# Varying a minibinder against Helicobacter pylori RimM

The binder covers a patch of strands and flanking loops on the ribosome maturation factor RimM of Helicobacter pylori, where hydrophobic side chains lie among polar and charged ones. The structures and changes in binding described here are all predictions, not measurements.

Target sequence: MLLVGRIGKSVGLNGGLKLHLESDFPECLKKGVKVSVAPINAFSRASSFKDYVIHSYEHAKNLLFLETIHTPEKAKELTNLGLFMSEAESKKLCVLKEGEFFYCDLVGLSVVEENEFLGKVIEIQRISQIDYFLVETTKSLVEKGLAKIFLIPYRDFYIQEILLQDKKITTHNAKTLLENS

The 66-residue starting design, which is the first running best: NPPSPEEEREQRERRIVEEIVREAVRAPPEGQVSAAVRGINKHPDLSEESIIRVLIAAAWELEAAQ

In silico complex, binder last:
């Protein structure tokens, strides 16, 4: 399951929901598309996903309607939950540009710089239009006093190569980010 | 009705998340992400869920300032 966004507050009288979008592909949120709702931290654990169908999404207003959610009472039950799409549905509806990756394929990759393990990717977070790898620092470095987590911007200055088959990302200048975290 | 241990942890972490975000947004825009990360690392027992909530909240505050 891929995180599409966070469901915000109930809006209006007809079951509208504010959607805080995490996806680069708002055009995939079309009427009839299958989505699921669960706690946001479900990305690493089995959880109860509840299935819905999109009625409409207005990106300019960040306004989402789900087909079975017609009242503020029902909409409020979904507040602060994550909106998800299956990988199969996402790949069918969304087109990756050359050199792009789905975030779910990047979570769990080992971060290696100059043959040193720095940590593992636990999340991809977009902040102000910049993608960041959230990395959990390897225990041996944490025991030496380095930060438990750090962020690596997804920029050529930091990212040398993403090797999905080897489940690793090679970096440069990223240990400095860790040391200053 | 005293809160359960889990409810106490959630309330404590919610307060920590709010504190980190408040401090991060006081930094100049270009330093807010770094400030959030340092705030998270000052609380090494913070759950992964709360770490993600800090980063999401920081992203929203930056978007709202635009």
């Amino acid at each position: 399951m891929l995180l599409v966004g966070r469901i915000g507050k109930s809006v209006g009288l007809n079951g509208g929901l504010k959607l805080h979008l995490e996806s680069d592909f708002p055009e995939c949120l079309k009427k009839g598309v299958k989505v699921s709702v669960a706690p946001i931290n479900a990305f690493s654990r089995a959880s109860s996903f509840k299935d819905y169908v999109i009625h409409s999404y207005e990106h300019a207003k960040n306004l989402l309607f789900l087909e079975t959610i017609h009242t503020p009472e029902k909409a409020k039950e979904l507040t602060n939950l994550g909106l998800f799409m299956s990988e199969a549905e996402s790949k069918k509806l969304c087109v990756l540009k050359e050199g792009e990756f789905f975030y779910c394929d990047l979570v769990g990759l080992s971060v290696v710089e100059e043959n040193e393990f720095l940590g593992k990717v636990i999340e991809i977070q977009r902040i102000s239009q910049i993608d960041y790898f959230l990395v959990e620092t390897t225990k041996s470095l944490v025991e030496k006093g380095l930060a438990k987590i750090f962020l690596i911007p997804y920029r050529d200055f930091y990212i040398q190569e993403i090797l999905l088959q080897d489940k690793k990302i090679t970096t440069h200048n990223a240990k400095t980010l860790l040391e200053n975290s | 009705n005293p809160p359960s241990p889990e409810e106490e942890r959630e309330q404590r972490e919610r307060r920590i998340v709010e504190e980190i975000v408040r401090e991060a947004v006081r930094a100049p825009p270009e330093g807010q992400v770094s400030a959030a990360v340092r705030g998270i690392n000052k609380h090494p027992d913070l759950s992964e869920e709360s770490i993600i909530r800090v980063l999401i909240a920081a992203a929203w505050e930056l978007e709202a300032a635009q």

## Trial 1: p.Ile52Phe and p.Ala59Leu

In binder helix 3, Ile52 rests against target Phe43 and Glu123, and Ala59 against target Ile127. Is binding lost with p.Ile52Phe and p.Ala59Leu?

Yes, predicted binding declines sharply. No reliable pose emerges. Either larger side chain could crowd the interface, but their effects cannot be separated.

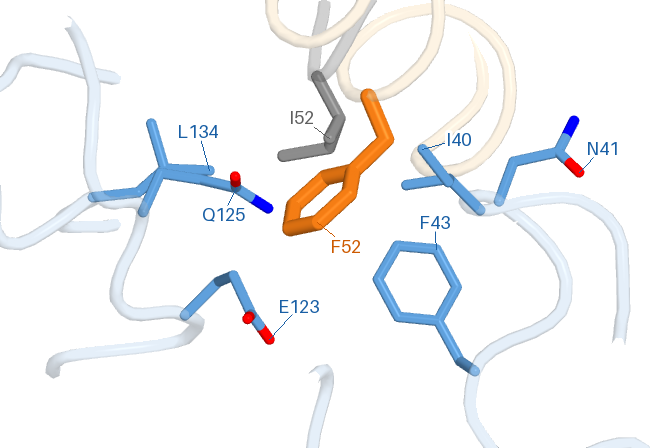
Position 52 before (gray) and after (orange) p.Ile52Phe, with target residues in blue, including Phe43 and Glu123. Dashes in these pictures mark polar contacts in a single prediction; only those that persist from model to model count as bonds in the text.

## Trial 2: p.Arg38Asn and p.Asn41Phe

In binder helix 2, Arg38 grazes target Asn180 and Ser181, while Asn41 touches target Ala147 and hydrogen-bonds to the backbone of Lys148 and Ile149. Is binding worse or better with p.Arg38Asn and p.Asn41Phe?

Far worse, by prediction, and the placement is uncertain. Phenylalanine cannot form those hydrogen bonds, though losing arginine may also matter.

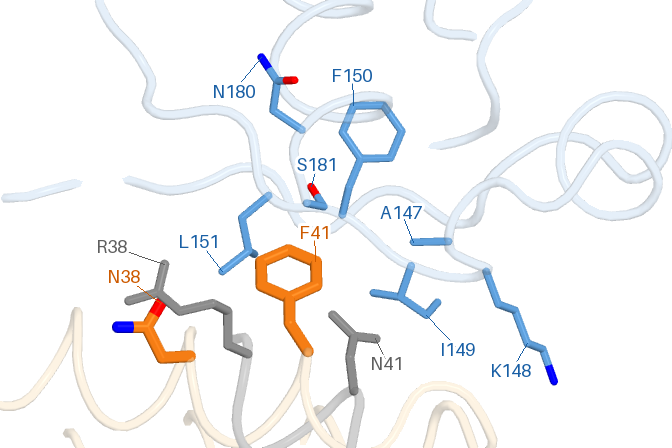
Mutations p.Arg38Asn and p.Asn41Phe, with target Lys148, Ile149 and Ser181.

## Trial 3: p.Asn41Trp

Binder Asn41, with its bonds to the target backbone, now changes alone. Give a verdict on p.Asn41Trp: tighter, looser, or the same binding?

Much looser in the model, with no dependable pose. The bulky ring probably cannot replace the small amide's bonds.

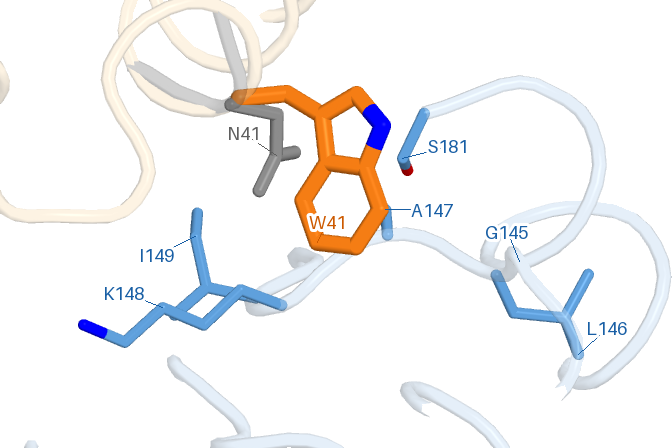
Mutation p.Asn41Trp laid onto the earlier design's pose, with target Ala147, Lys148 and Ile149.

## Trial 4: p.Val33Glu

Val33, in binder helix 2, nestles against target Ile127 and Tyr132. Is binding lost with p.Val33Glu?

Yes, computed binding falls steeply. The new contacts are unresolved, but pressing a charge into this hydrophobic patch is probably costly.

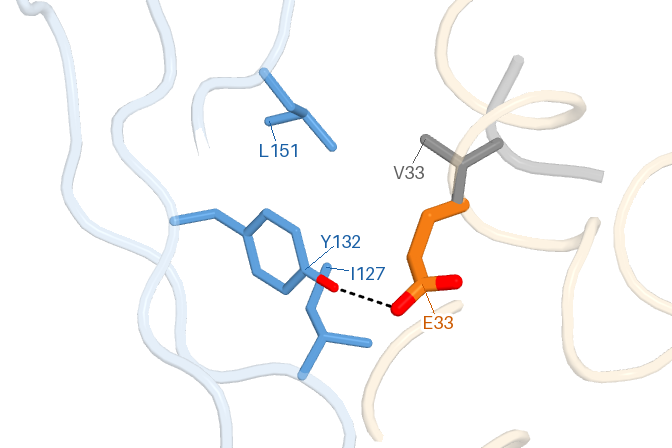
Mutation p.Val33Glu, with target Ile127, Tyr132 and Leu151.

## Trial 5: p.Asn41Gln

Glutamine keeps the amide that binder Asn41 offers the target backbone, one carbon farther out. Is binding worse or better with p.Asn41Gln?

Far worse, as modelled, and no trustworthy pose results. Alongside the aromatic replacements, this suggests that the site needs both an amide and the reach of asparagine.

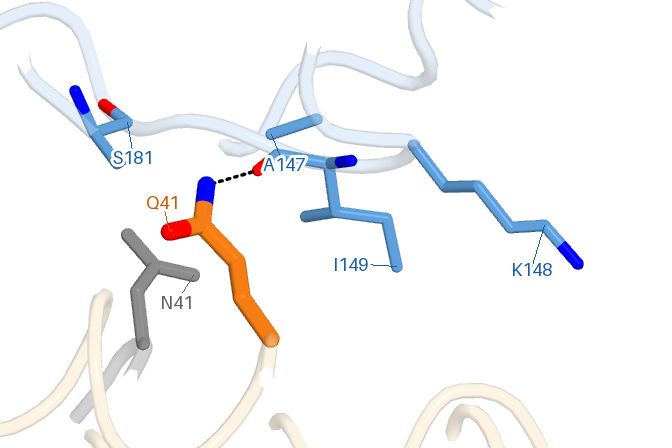
Mutation p.Asn41Gln, with target Ala147, Lys148 and Ile149.

## Trial 6: p.Gln66Asn

Gln66, the binder's last residue, only brushes target Ser128. Is binding tighter, looser, or the same with p.Gln66Asn?

About the same, by prediction, so the running best stands. Asn66 makes no lasting contact, suggesting that this tip contributes little.

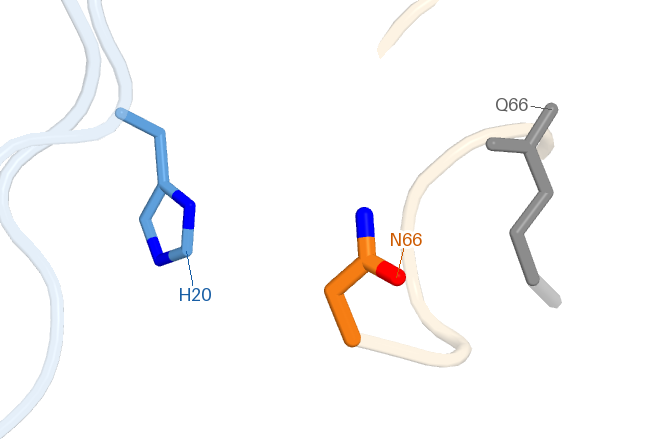
Mutation p.Gln66Asn, with the old binder laid onto the new pose and target His20 drawn.

## Trial 7: p.Leu55Val and p.Gln66Met

Leu55, in binder helix 3, sits against target Gln125, Leu134 and Leu151, while binder Gln66 skims target Ser128. Is binding lost with p.Leu55Val and p.Gln66Met?

Yes, predicted binding declines, and the pose is unsettled. The shorter valine may leave a hydrophobic gap, although neither mutation is tested alone.

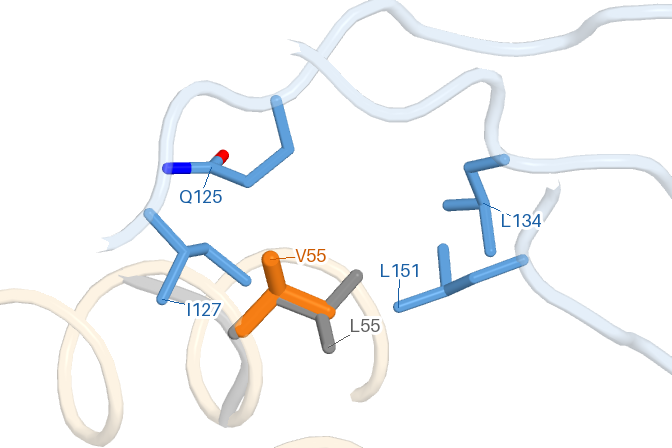
Mutation p.Leu55Val laid onto the earlier design's pose, with target Gln125, Leu134 and Leu151.

## Trial 8: p.Ile56Ser and p.Glu63Asp

In binder helix 3, Ile56 leans on target Ile40, and Glu63 has no regular partner. Is binding worse or better with p.Ile56Ser and p.Glu63Asp?

Better in the model, and both enter the running best. Ser56 hydrogen-bonds to target Gln125, Asp63 to target Ser128, and binder Val17 meets target Phe43. The short polar side chains may suit these polar neighbours, but neither earns the credit alone.

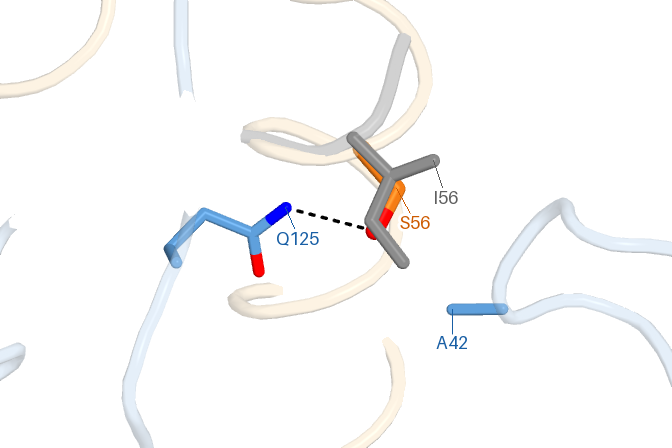
Mutation p.Ile56Ser, with the old binder laid onto the new pose and target Ala42 and Gln125 drawn.

## Trial 9: p.Ala57Gln

Ala57, in binder helix 3, has no consistent target contact. Give a verdict on p.Ala57Gln: tighter, looser, or the same?

Much tighter, by prediction, and the mutation is carried forward. Gln57 also lacks a steady partner, while the Val17 contact and Ser56 hydrogen bond of trial 8 disappear. The contacts do not explain this gain.

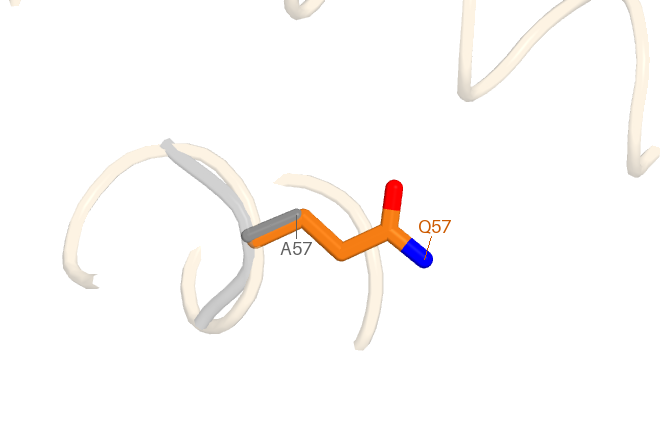
Mutation p.Ala57Gln, with no target residue close enough to draw.

## Trial 10: p.Ala36Ile

Ala36, in binder helix 2, makes no persistent contact with RimM. Is binding lost with p.Ala36Ile?

No, predicted binding improves, and Ile36 joins the running best. It lightly touches target Ile127, which binder Val33 leaves. Binder Arg14 reaches target Phe43, binder Arg53 hydrogen-bonds to the backbone of target Ala42, and binder Glu48 nears the like-charged target Glu136. The added bulk may help by reseating the binder.

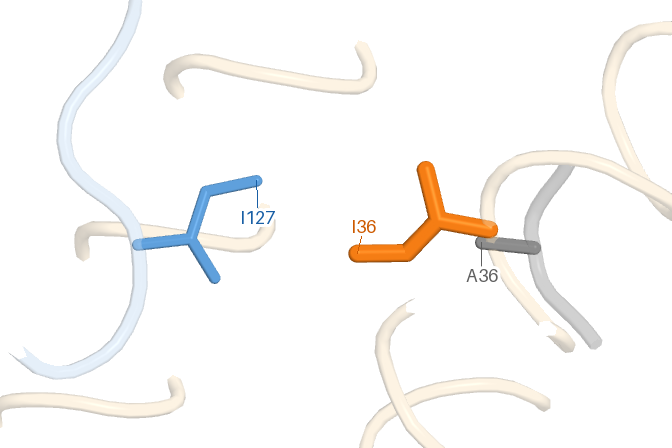
Mutation p.Ala36Ile, with target Ile127.

## Trial 11: p.Asp63Glu

Binder Asp63 now lies near target Glu22, another negative charge. Is binding worse or better with p.Asp63Glu?

Neither; it is essentially unchanged in the model, so Asp63 stays. The like charges remain close, while binder Arg14's contact and Arg53's hydrogen bond vanish. Side-chain length seems unimportant here.

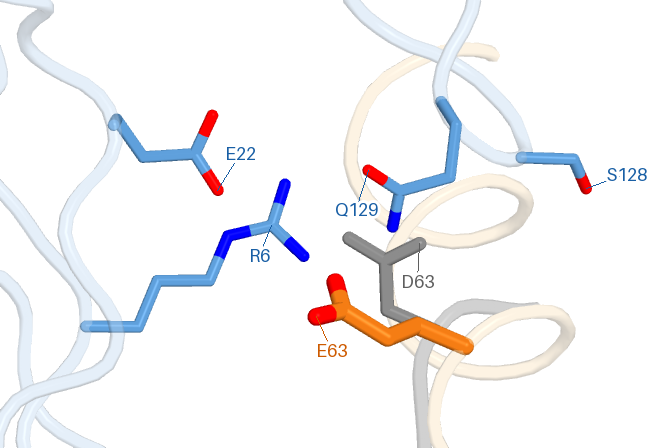
Mutation p.Asp63Glu, with target Arg6, Glu22 and Ser128.

## Trial 12: p.Glu48His and p.Arg53His

In binder helix 3, Glu48 touches target Ile122 near Glu136, while Arg53 lies against target Ala42 and Phe43, making its backbone bond. Is binding tighter, looser, or the same with p.Glu48His and p.Arg53His?

About the same, as computed, and neither is kept. His48 retains target Ile122 and hydrogen-bonds to Glu136. His53 touches target Asn41 and Phe43 without the backbone bond, and binder Arg14 loses its contact. Gains and losses may cancel.

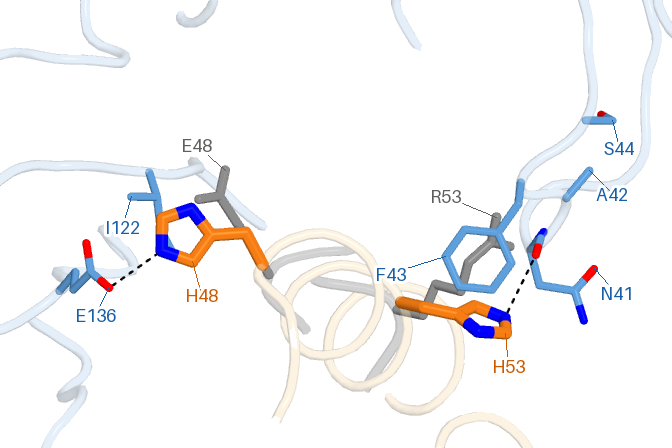
Mutations p.Glu48His and p.Arg53His, with target Ala42, Phe43, Ile122 and Glu136.

## Trial 13: p.Trp60Ala

Trp60, in binder helix 3, lies against target Arg6 and Ile40. Is binding lost with p.Trp60Ala?

No, predicted binding is preserved, and the running best keeps Trp60. Alanine scarcely reaches either partner, so the large ring apparently adds little.

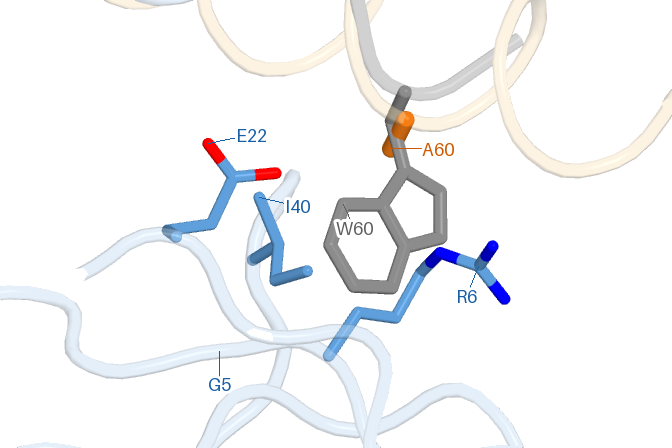
Mutation p.Trp60Ala, with target Arg6 and Ile40.

## Trial 14: p.Arg14Glu

Arg14, in binder helix 1, rests on target Phe43. Is binding worse or better with the charge reversal p.Arg14Glu?

Neither, by prediction, so Arg14 remains. Glu14 has no stable contact, and binder Arg53 loses its backbone bond. Both interactions again look dispensable.

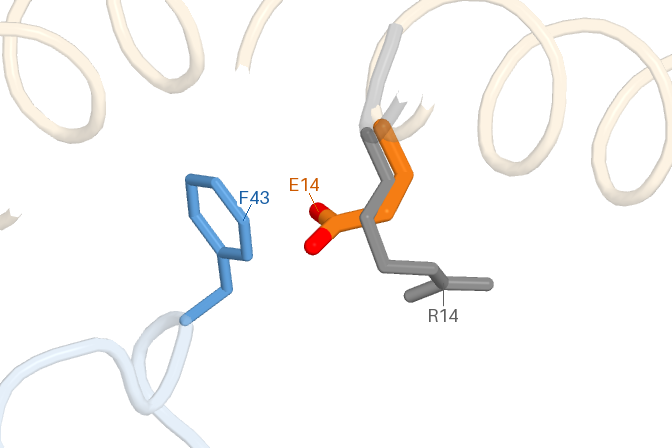
Mutation p.Arg14Glu, with target Phe43.

## Trial 15: p.Gln57Glu

In the running best, binder Gln57 now touches target Asn41. Give a verdict on p.Gln57Glu: tighter, looser, or the same?

Much the same in the model, and Gln57 stays. Glu57 only grazes target Asn41, and binder Arg14's contact and Arg53's hydrogen bond drop away. A long polar side chain seems to serve here, charged or not.

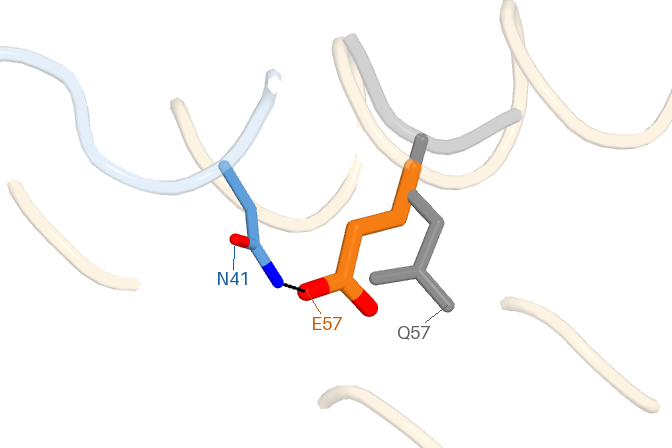
Mutation p.Gln57Glu, with target Asn41.

## Trial 16: p.Glu49Arg and p.Ala59Ile

In binder helix 3, Glu49 has no regular target partner, while Ala59 fits against target Gln125 and Ile127. Is binding lost with p.Glu49Arg and p.Ala59Ile?

Yes, predicted binding drops greatly, leaving no credible pose. As in trial 1, crowding at position 59 is plausible, but a second mutation clouds both results.

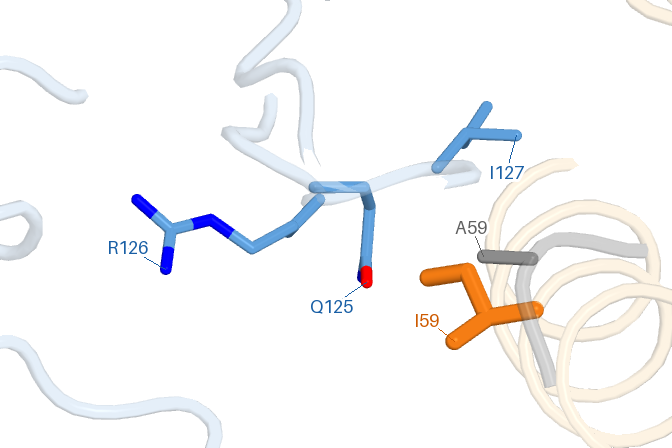
Mutation p.Ala59Ile, with target Gln125, Arg126 and Ile127.

## Trial 17: p.Ile36Trp

Binder Ile36 just reaches target Ile127. Is binding worse or better with p.Ile36Trp?

Far worse, as computed, so Ile36 stays. Trp36 finds no steady partner. Binder Leu62 meets target Ile127, binder Asp63 bonds to the backbone of target Ser128, and binder Ala59 leaves target Gln125. Where isoleucine's moderate bulk helps, tryptophan's may push the helices out of position.

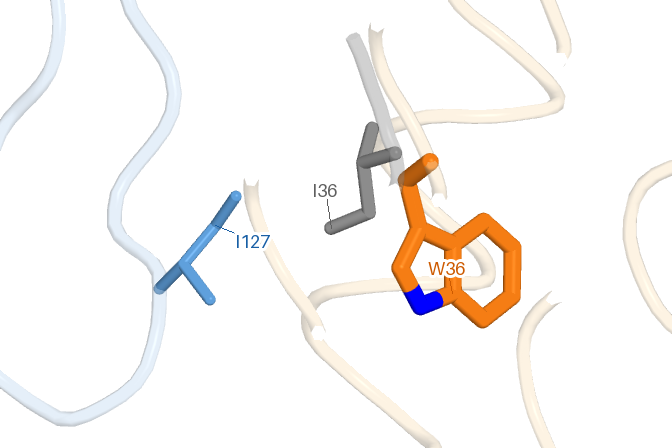
Mutation p.Ile36Trp, with target Ile127.

## The overall best: p.Ala36Ile, p.Ile56Ser, p.Ala57Gln and p.Glu63Asp

The design from trial 10 ranks highest, with a confidently modelled interface and far better predicted binding than the start.

Its sequence: NPPSPEEEREQRERRIVEEIVREAVRAPPEGQVSAIVRGINKHPDLSEESIIRVLSQAAWELDAAQ

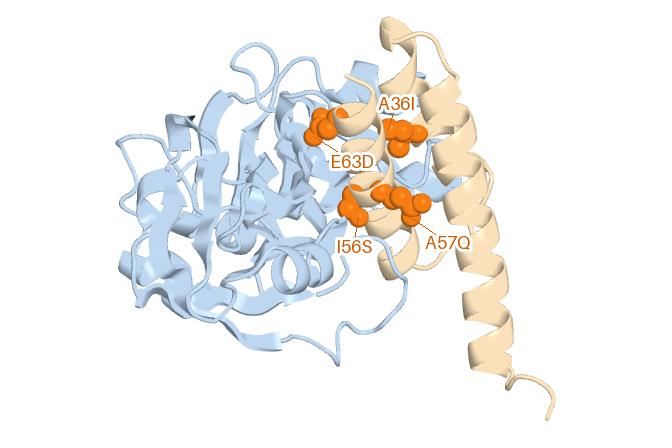
The whole final complex, with the target pale blue, the binder pale orange and side chains that differ from the start as orange spheres.

## What RimM wants from a binder

The predictions favor an interface carried by binder helices 2 and 3. The clearest preferences are for binder Asn41, whose short amide bonds to the backbone of target Lys148 and Ile149, and hydrophobic binder Val33 against target Tyr132. Paired mutations suggest, less firmly, keeping Leu55 against target Leu134 and Leu151, and a small Ala59 beside target Gln125 and Ile127.

They also favor a medium-sized hydrophobe at binder position 36, glutamine or glutamate at 57, and Ser56 together with an acidic residue at 63. Binder positions 14, 48, 53, 60 and 66 tolerate the replacements tried. The predictions argue against a longer or aromatic side chain at binder position 41, a negative charge at 33, tryptophan at 36 and, probably, a shorter residue at 55 or added bulk at 59.